The binder covered a largely helical surface of an HTH crp-type domain-containing protein, made up of a nonpolar patch, its charged rim and the target's C-terminal tail.

Target sequence: MLDALSFKIHWFSLLLQVMGTQSVEGRLGILLLGLGTAYGAETEDGLLIRYTFTQSDLAKMIGVSRQWVNNALGQFQKKGALSIVKGRFLIRNKKILKESLGPVD

Starting binder, a 91-residue minibinder: MEELLEELFEGLSPEEAEEMRRKMARFEEDMRDLSAIFRERAARRYLRLARRAGGGSSPSTEEAAERMAKEAAEQFEEMWKYLVMFLMEMP

Predicted complex (target, then binder):
Amino acid sequence: MLDALSFKIHWFSLLLQVMGTQSVEGRLGILLLGLGTAYGAETEDGLLIRYTFTQSDLAKMIGVSRQWVNNALGQFQKKGALSIVKGRFLIRNKKILKESLGPVD
Amino acid sequence: MEELLEELFEGLSPEEAEEMRRKMARFEEDMRDLSAIFRERAARRYLRLARRAGGGSSPSTEEAAERMAKEAAEQFEEMWKYLVMFLMEMP
């Protein structure tokens, strides 16, 4: 079976392939959904990501500037996809995040 | 004693087991939905590219676009699995 290093190299390669086809909104949507899966707590208002992640943290994870993350988060908030509650992200509408996906033309 | 303690440390409490079930349910639902969206959009993109190259909307062109879209969606699903596993292992 693959060891831990080989596993990480494989997933980074796959991540670059898939993420490279996505806009900043698409990359951020995928990341937020993944964080929701890993750290989410179900609430009446949506899926609350239980830990704080700065915009700088998110930018490093998806390989873009903090300014681009800020703009994309603003668009998701405007669309009603998410809100920020006491410094944590609350996913209000997964469909809006999921529909940010797609290869760029 | 050490052997017994190791088994206890590997066991999940009822609360931990419930949290794991919720994570697995979210993982599977999201993978299904995202894969379907990605596949549909990839197929549309491949068809647009084929039409720009002078191909028509023939059955063979549509079949090729769908096969390529299916492969792209499978790559997306594999990426999704690794992404979630990576995030769950972050301290």

The binder's third helix lay on the nonpolar patch, around target Trp11, Leu14, Val18 and Ile30. Its second helix ran from target Arg50 and Glu42, past Lys94 and Lys98, to the tail. Every structure and every statement about binding here comes from computational prediction, not measurement.

## Candidate 1: positions 26 and 45

Arg26His with Arg45Lys was predicted to weaken binding. Binder Arg26 had hydrogen-bonded to the backbone of target Gly36, Thr37 and Gly40, formed a salt bridge with Glu42 and rested on Leu47. The shorter histidine bonded to target Glu42 and Lys94 but gave up the backbone network, a plausible cost. Binder Lys45 still touched target Pro103, while Phe38 lost that contact.

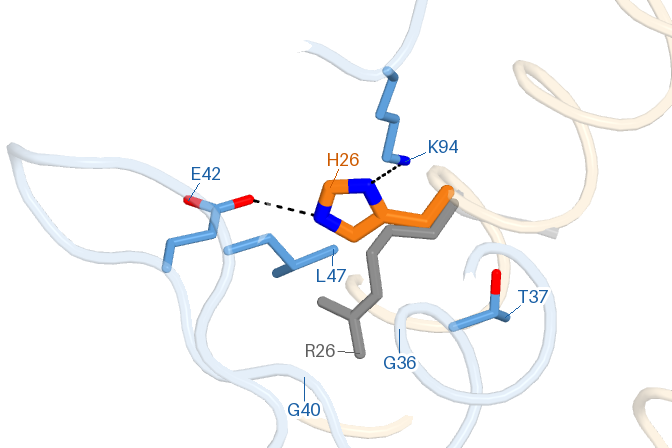
Arg26His near target Gly36, Thr37, Gly40, Glu42 and Lys94, with the old side chain gray, the new one orange and target residues blue. Here and below, any dashes link polar atoms that lie close in one sampled model; a bond that most other predictions lack is treated as absent in the text.

## Candidate 2: positions 26, 34, 42 and 90

Arg26Glu, Leu34Ile, Ala42Asn and Met90Leu together were strongly disfavored by the calculation, which found no reliable binding mode. Glutamate at binder position 26 would face target Glu42 with a like charge and could not donate hydrogen bonds to backbone carbonyls. The mutations also reshaped binder Leu34, which lay against target Leu33, Lys98 and Leu101, and Met90, which met Phe53 and Met61, so the cause was not isolated.

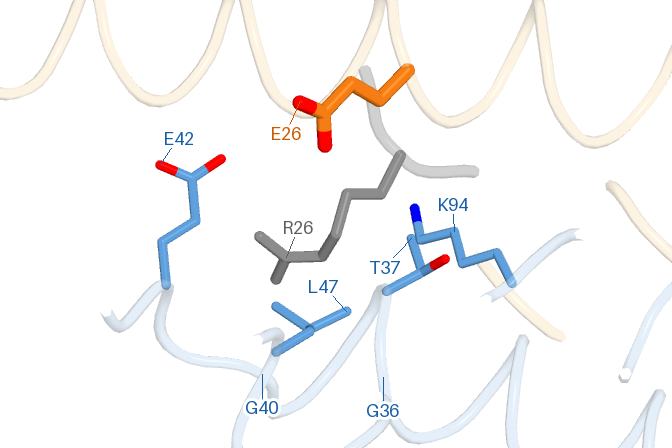
Arg26Glu with target Gly36, Thr37, Gly40, Glu42 and Leu47.

## Candidate 3: positions 33, 34, 87 and 88

The combination of Asp33Tyr, Leu34Arg, Leu87Gly and Met88Ala underperformed badly in silico. The complex could not be modelled with confidence, leaving only the old contacts as a guide. Binder Asp33 had paired with target Lys98, and arginine at position 34 would bring a positive charge beside that same lysine. On the third helix, glycine and alanine removed most of the bulk that had covered target Gly34, Leu35 and Ala38.

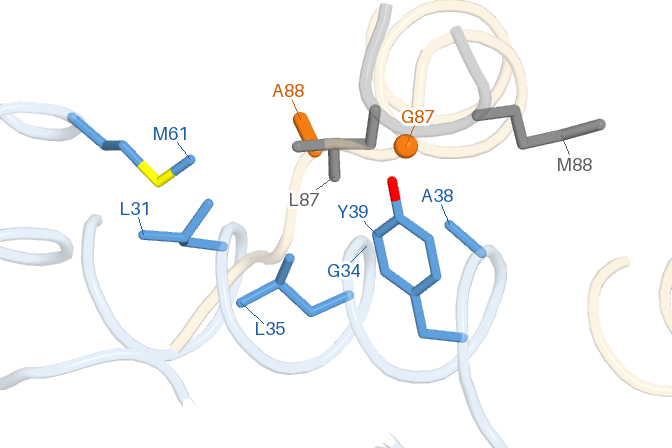
Leu87Gly and Met88Ala, overlaid on the parent pose, with target Leu31, Gly34, Leu35, Ala38 and Tyr39.

## Candidate 4: positions 23 and 33

Predicted affinity was much lower with Lys23Glu and Asp33Leu, and the binder's placement became uncertain. Binder Lys23 had donated a hydrogen bond to the backbone of target Ala38, near the end of a helix, where exposed carbonyls generally suit a positive group. Glutamate could not do this, and leucine could not replace the salt bridge from binder Asp33 to target Lys98.

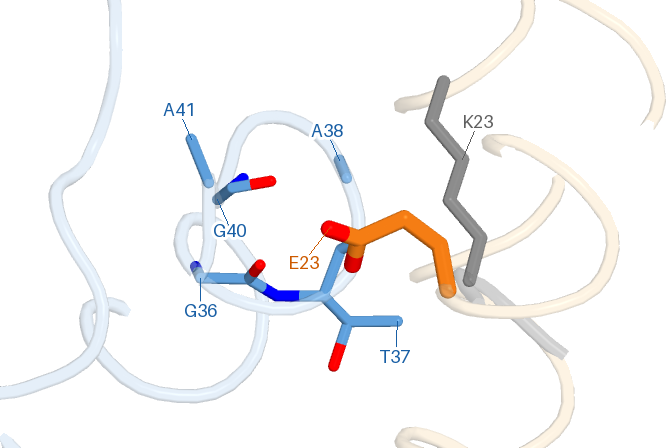
Lys23Glu, overlaid on the parent pose, beside target Thr37, Ala38 and Gly40.

## Candidate 5: positions 42 and 75

Ala42Asn with Gln75Arg was predicted to strengthen binding. Binder Ala42 had only grazed target Pro103, whereas the larger asparagine settled against it. Binder Arg75, like the glutamine before it, stayed at the fringe of target Leu14, Gln17 and Val18. Closer contact with the tail may have helped, although the two contributions were not separated. Both mutations entered the parent sequence.

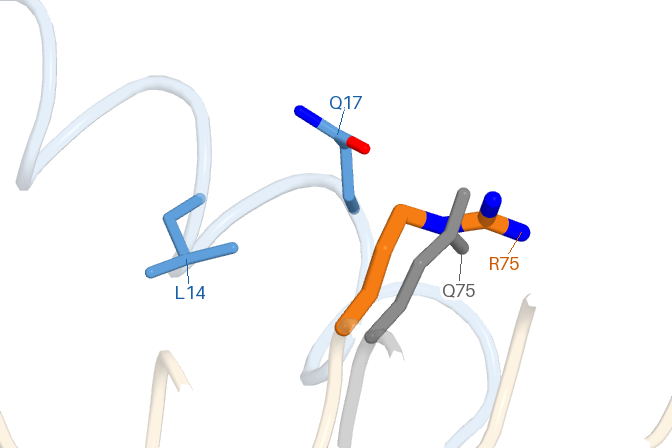
Gln75Arg beside target Leu14 and Gln17.

## Candidate 6: positions 30, 79, 83 and 88

Asp30Trp, Met79Phe, Leu83Phe and Met88Leu greatly weakened predicted binding and yielded no dependable complex. Tryptophan removed the charge with which binder Asp30 had bridged target Lys94 and Lys98. Rigid rings also replaced binder Met79, which had fitted against target Leu14, Leu15 and Val18, and Leu83, near Trp11 and Ile30. Lost charge pairing, crowding or the shorter side chain beside target Ala38 could each have contributed.

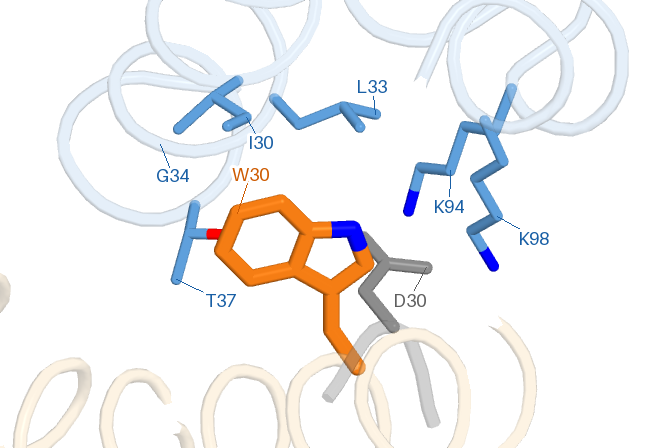
Asp30Trp with target Leu33, Thr37, Lys94 and Lys98.

## Candidate 7: positions 34, 38, 78 and 87

The calculation heavily disfavored Leu34Met, Phe38Ser, Glu78Arg and Leu87His, giving no trustworthy arrangement of the chains. Binder Leu34 and Phe38 had both contacted target Leu101, which serine would be too small to cover. Binder Glu78 had hydrogen-bonded to target His10, and Leu87 had lain on Leu31, Gly34 and Leu35, a nonpolar surface probably ill suited to histidine.

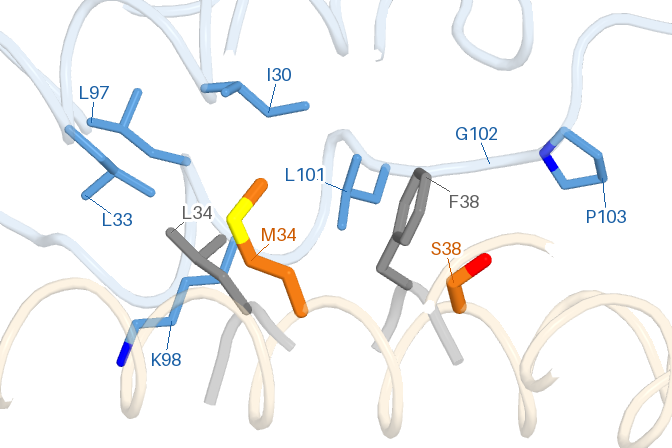
Leu34Met and Phe38Ser with target Leu33, Lys98, Leu101 and Pro103.

## Candidate 8: positions 34 and 87

Leu34Thr with Leu87Gly fell far below the parent sequence in silico, with no well-defined pose. Each mutation took a leucine off a nonpolar surface, one around target Leu33 and Leu101 and the other around Leu31 and Leu35. Threonine and glycine also support helices less well than leucine, so the binder's own structure may have suffered.

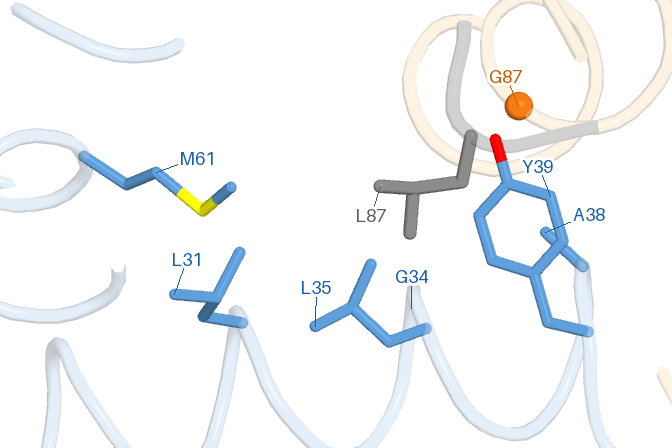
Leu87Gly with target Leu31, Gly34, Leu35 and Tyr39.

## Candidate 9: positions 27, 41, 42 and 89

Phe27Val, Arg41Tyr, Asn42Thr and Glu89Leu sharply lowered predicted affinity, and the docking was unreliable. Binder Phe27 had only brushed target Thr37, and Glu89 had no lasting target contact. Binder Arg41, however, had hydrogen-bonded to the backbone of target Glu99 and Leu101 and, with Asn42, contacted Pro103. A weaker hold on the tail was therefore one possible explanation.

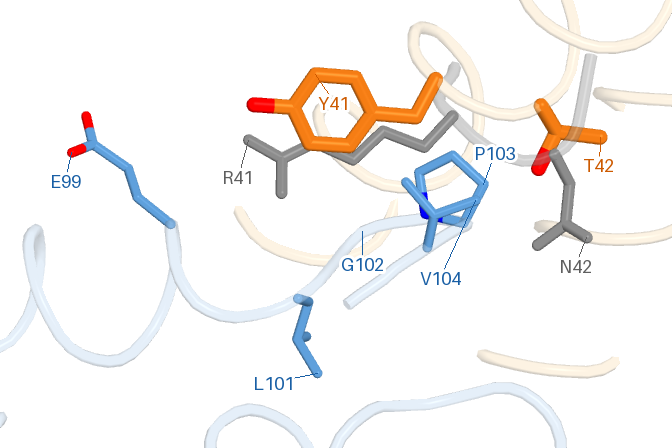
Arg41Tyr and Asn42Thr with target Glu99, Leu101, Pro103 and Val104.

## Candidate 10: positions 33 and 42

Asp33Leu with Asn42Asp was predicted to weaken binding severely, leaving the complex unresolved. Leucine again removed the salt bridge to target Lys98, while aspartate put a negative charge beside target Pro103, close to the acidic end of the chain. Every candidate lacking binder Asp33 had fared very poorly, which suggested a role for its charge, though it was never mutated alone.

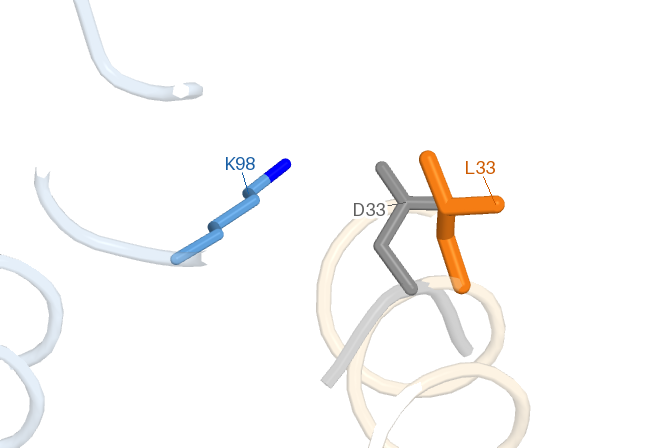
Asp33Leu, overlaid on the parent pose, beside target Lys98.

## Candidate 11: positions 37 and 83

Ile37Val with Leu83Met underperformed the parent sequence in silico. The smaller valine at binder position 37 largely withdrew from target Lys98 and Leu101, and binder Arg41 shifted its packing from target Pro103 to Glu99. Binder Met83 made fuller contact with target Trp11 and Ile30 than leucine had, and Phe27 settled on Thr37. These added contacts did not translate into a net gain.

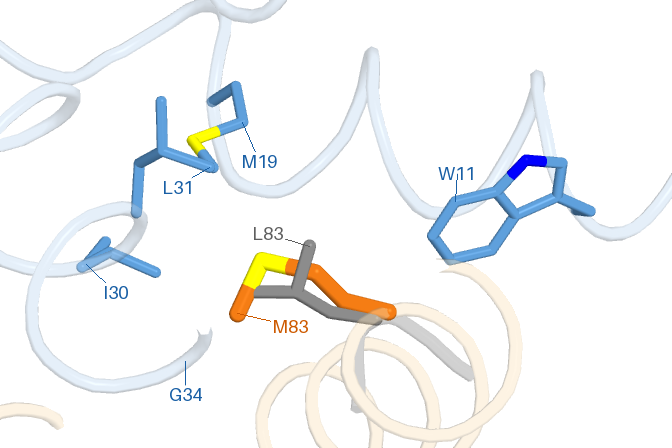
Leu83Met with target Trp11, Ile30 and Leu31.

## Candidate 12: positions 66 and 80

Glu66Asp with Trp80Tyr was favored by the calculation. Binder position 66 had no persistent target contact in either form. Binder Trp80 had spanned target Ile30, Leu33 and Gly34, whereas tyrosine retained only Ile30, and binder Pro91 lost contact with target Tyr39. The contacts thus did not explain the improvement. Both mutations were carried forward.

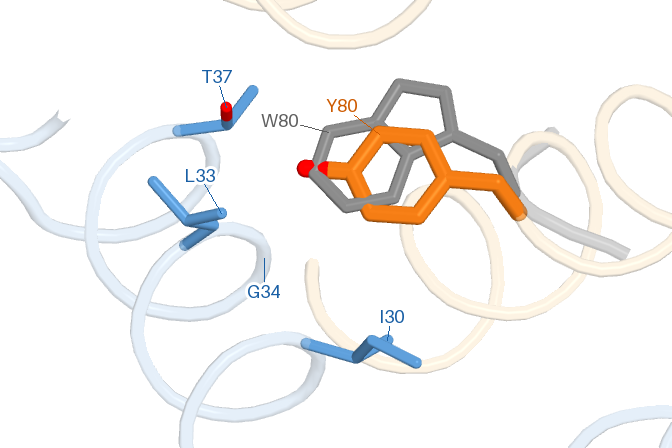
Trp80Tyr with target Ile30, Leu33, Gly34 and Thr37.

## Candidate 13: positions 37 and 45

Predicted affinity dropped steeply with Ile37Arg and Arg45Thr. Arginine at binder position 37 lost target Leu101 and remained against Lys98, a residue of like charge. Threonine at position 45 scarcely reached target Pro103 and Asp105, which the longer arginine had contacted. Both changes plausibly loosened the second helix from the target's C-terminal region.

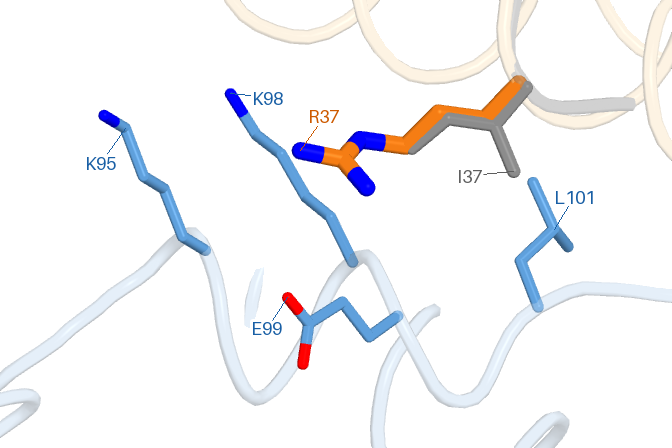
Ile37Arg with target Lys98, Glu99 and Leu101.

## Candidate 14: positions 29 and 79

Glu29Arg with Met79His was disfavored by the calculation. Binder Arg29 placed a positive charge near target Lys94. Binder His79 gained a hydrogen bond to target Gln17 and kept Val18, but left Leu14 and Leu15. Binder Phe76 also lost target Val18, and Glu78 lost its bond to His10. Repulsion and poorer cover of the nonpolar patch may have outweighed new contacts between binder Phe38 and the tail.

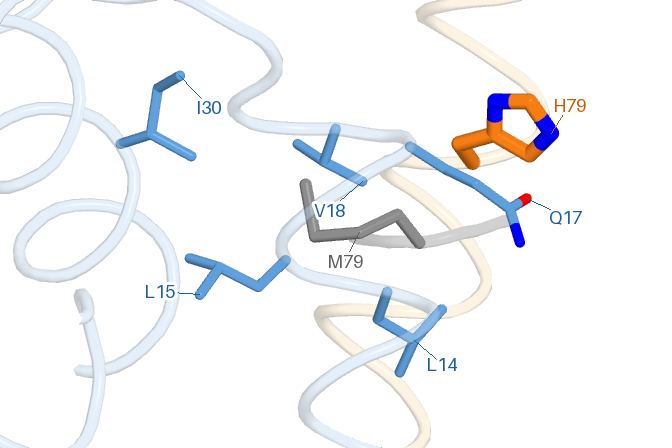
Met79His with target Leu14, Leu15, Gln17 and Val18.

## Candidate 15: positions 24, 41, 58 and 91

Met24Gln, Arg41Lys, Ser58Asp and Pro91Gln together outperformed the parent sequence in silico. Binder Lys41 preserved the backbone hydrogen bonds to target Glu99 and Leu101 and added a salt bridge with Glu99. Unlike proline, the terminal Gln91 bonded to the backbone of target Ala38 and rested on Tyr39. Binder Phe38 gained target Pro103 and Val104, and Asn42 bonded to the Val104 backbone, although Ile37 lost Leu101. Positions 24 and 58 made no stable target contact. The new interactions at both ends of the interface offered a likely explanation, and all four mutations were retained.

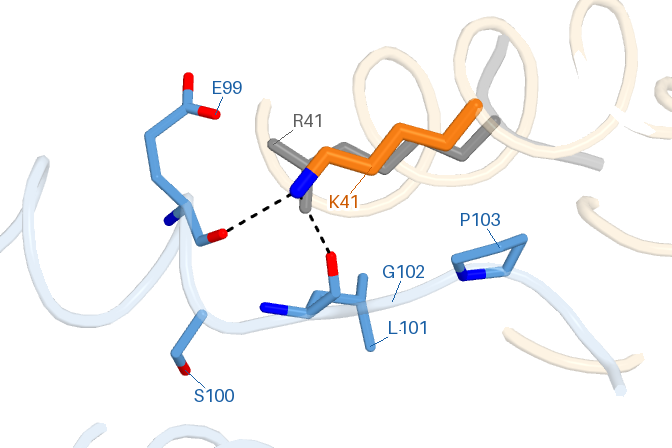
Arg41Lys with target Glu99, Leu101 and Pro103.

## Candidate 16: positions 41 and 87

Lys41Tyr with Leu87Thr was predicted to weaken binding greatly. Binder Tyr41 still touched target Pro103 but lost the backbone hydrogen bonds and the salt bridge. Binder Thr87 contacted only target Ala38, abandoning Leu31, Gly34, Leu35 and the backbone bond to Tyr39. Binder Arg26 and Phe38 also lost some contacts, suggesting that the disturbance spread beyond the mutated sites.

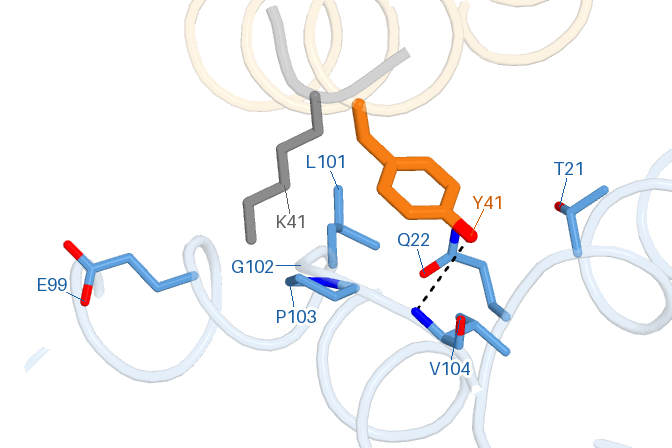
Lys41Tyr with target Glu99, Leu101, Gly102 and Pro103.

## Overall design and target preferences

Candidate 15 was the best design, with a confidently modelled interface and much higher predicted affinity than the starting binder. It carried Met24Gln, Arg41Lys, Ala42Asn, Ser58Asp, Glu66Asp, Gln75Arg, Trp80Tyr and Pro91Gln.

Final sequence: MEELLEELFEGLSPEEAEEMRRKQARFEEDMRDLSAIFREKNARRYLRLARRAGGGSDPSTEEAADRMAKEAAERFEEMYKYLVMFLMEMQ

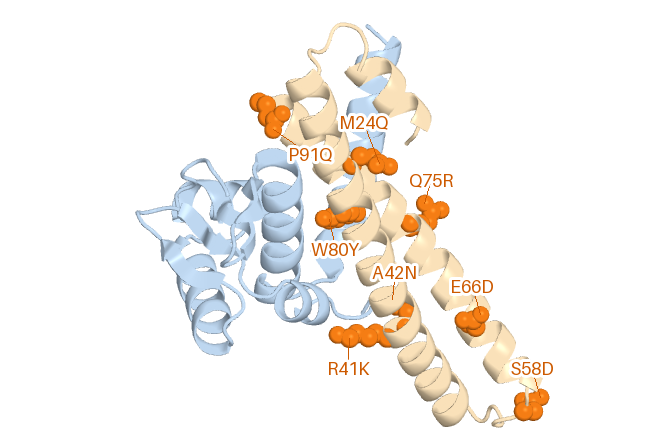
The final complex, with the target pale blue, the binder pale orange and side chains that differ from the start as orange spheres.

Because mutations were always tested in groups, preferences at single positions remained inferences. On the binder's second helix, the predictions favored positive hydrogen-bond donors facing exposed target backbone: Lys23 at Ala38, Arg26 at Gly36, Thr37 and Gly40, and lysine or arginine at position 41 for Glu99 and Leu101. They also favored acidic Asp30 and Asp33 opposite the target's Lys94 and Lys98 patch, nonpolar Leu34 and Ile37 alongside, and Phe38, Asn42 and the long, basic Arg45 against the tail.

On the binder's third helix, the predictions favored nonpolar cover from Phe76, Met79, Tyr82 and Leu83 over target Trp11, Leu14, Val18 and Ile30, with Leu87 against Leu31, Gly34 and Leu35. Tyrosine sufficed at binder position 80, and Gln91 supplied a polar contact at the edge. The changes to avoid, according to the calculations, were positive charge near the target's lysines, loss of the backbone-binding side chains or the aspartates, and small or polar replacements for binder Leu34 and Leu87.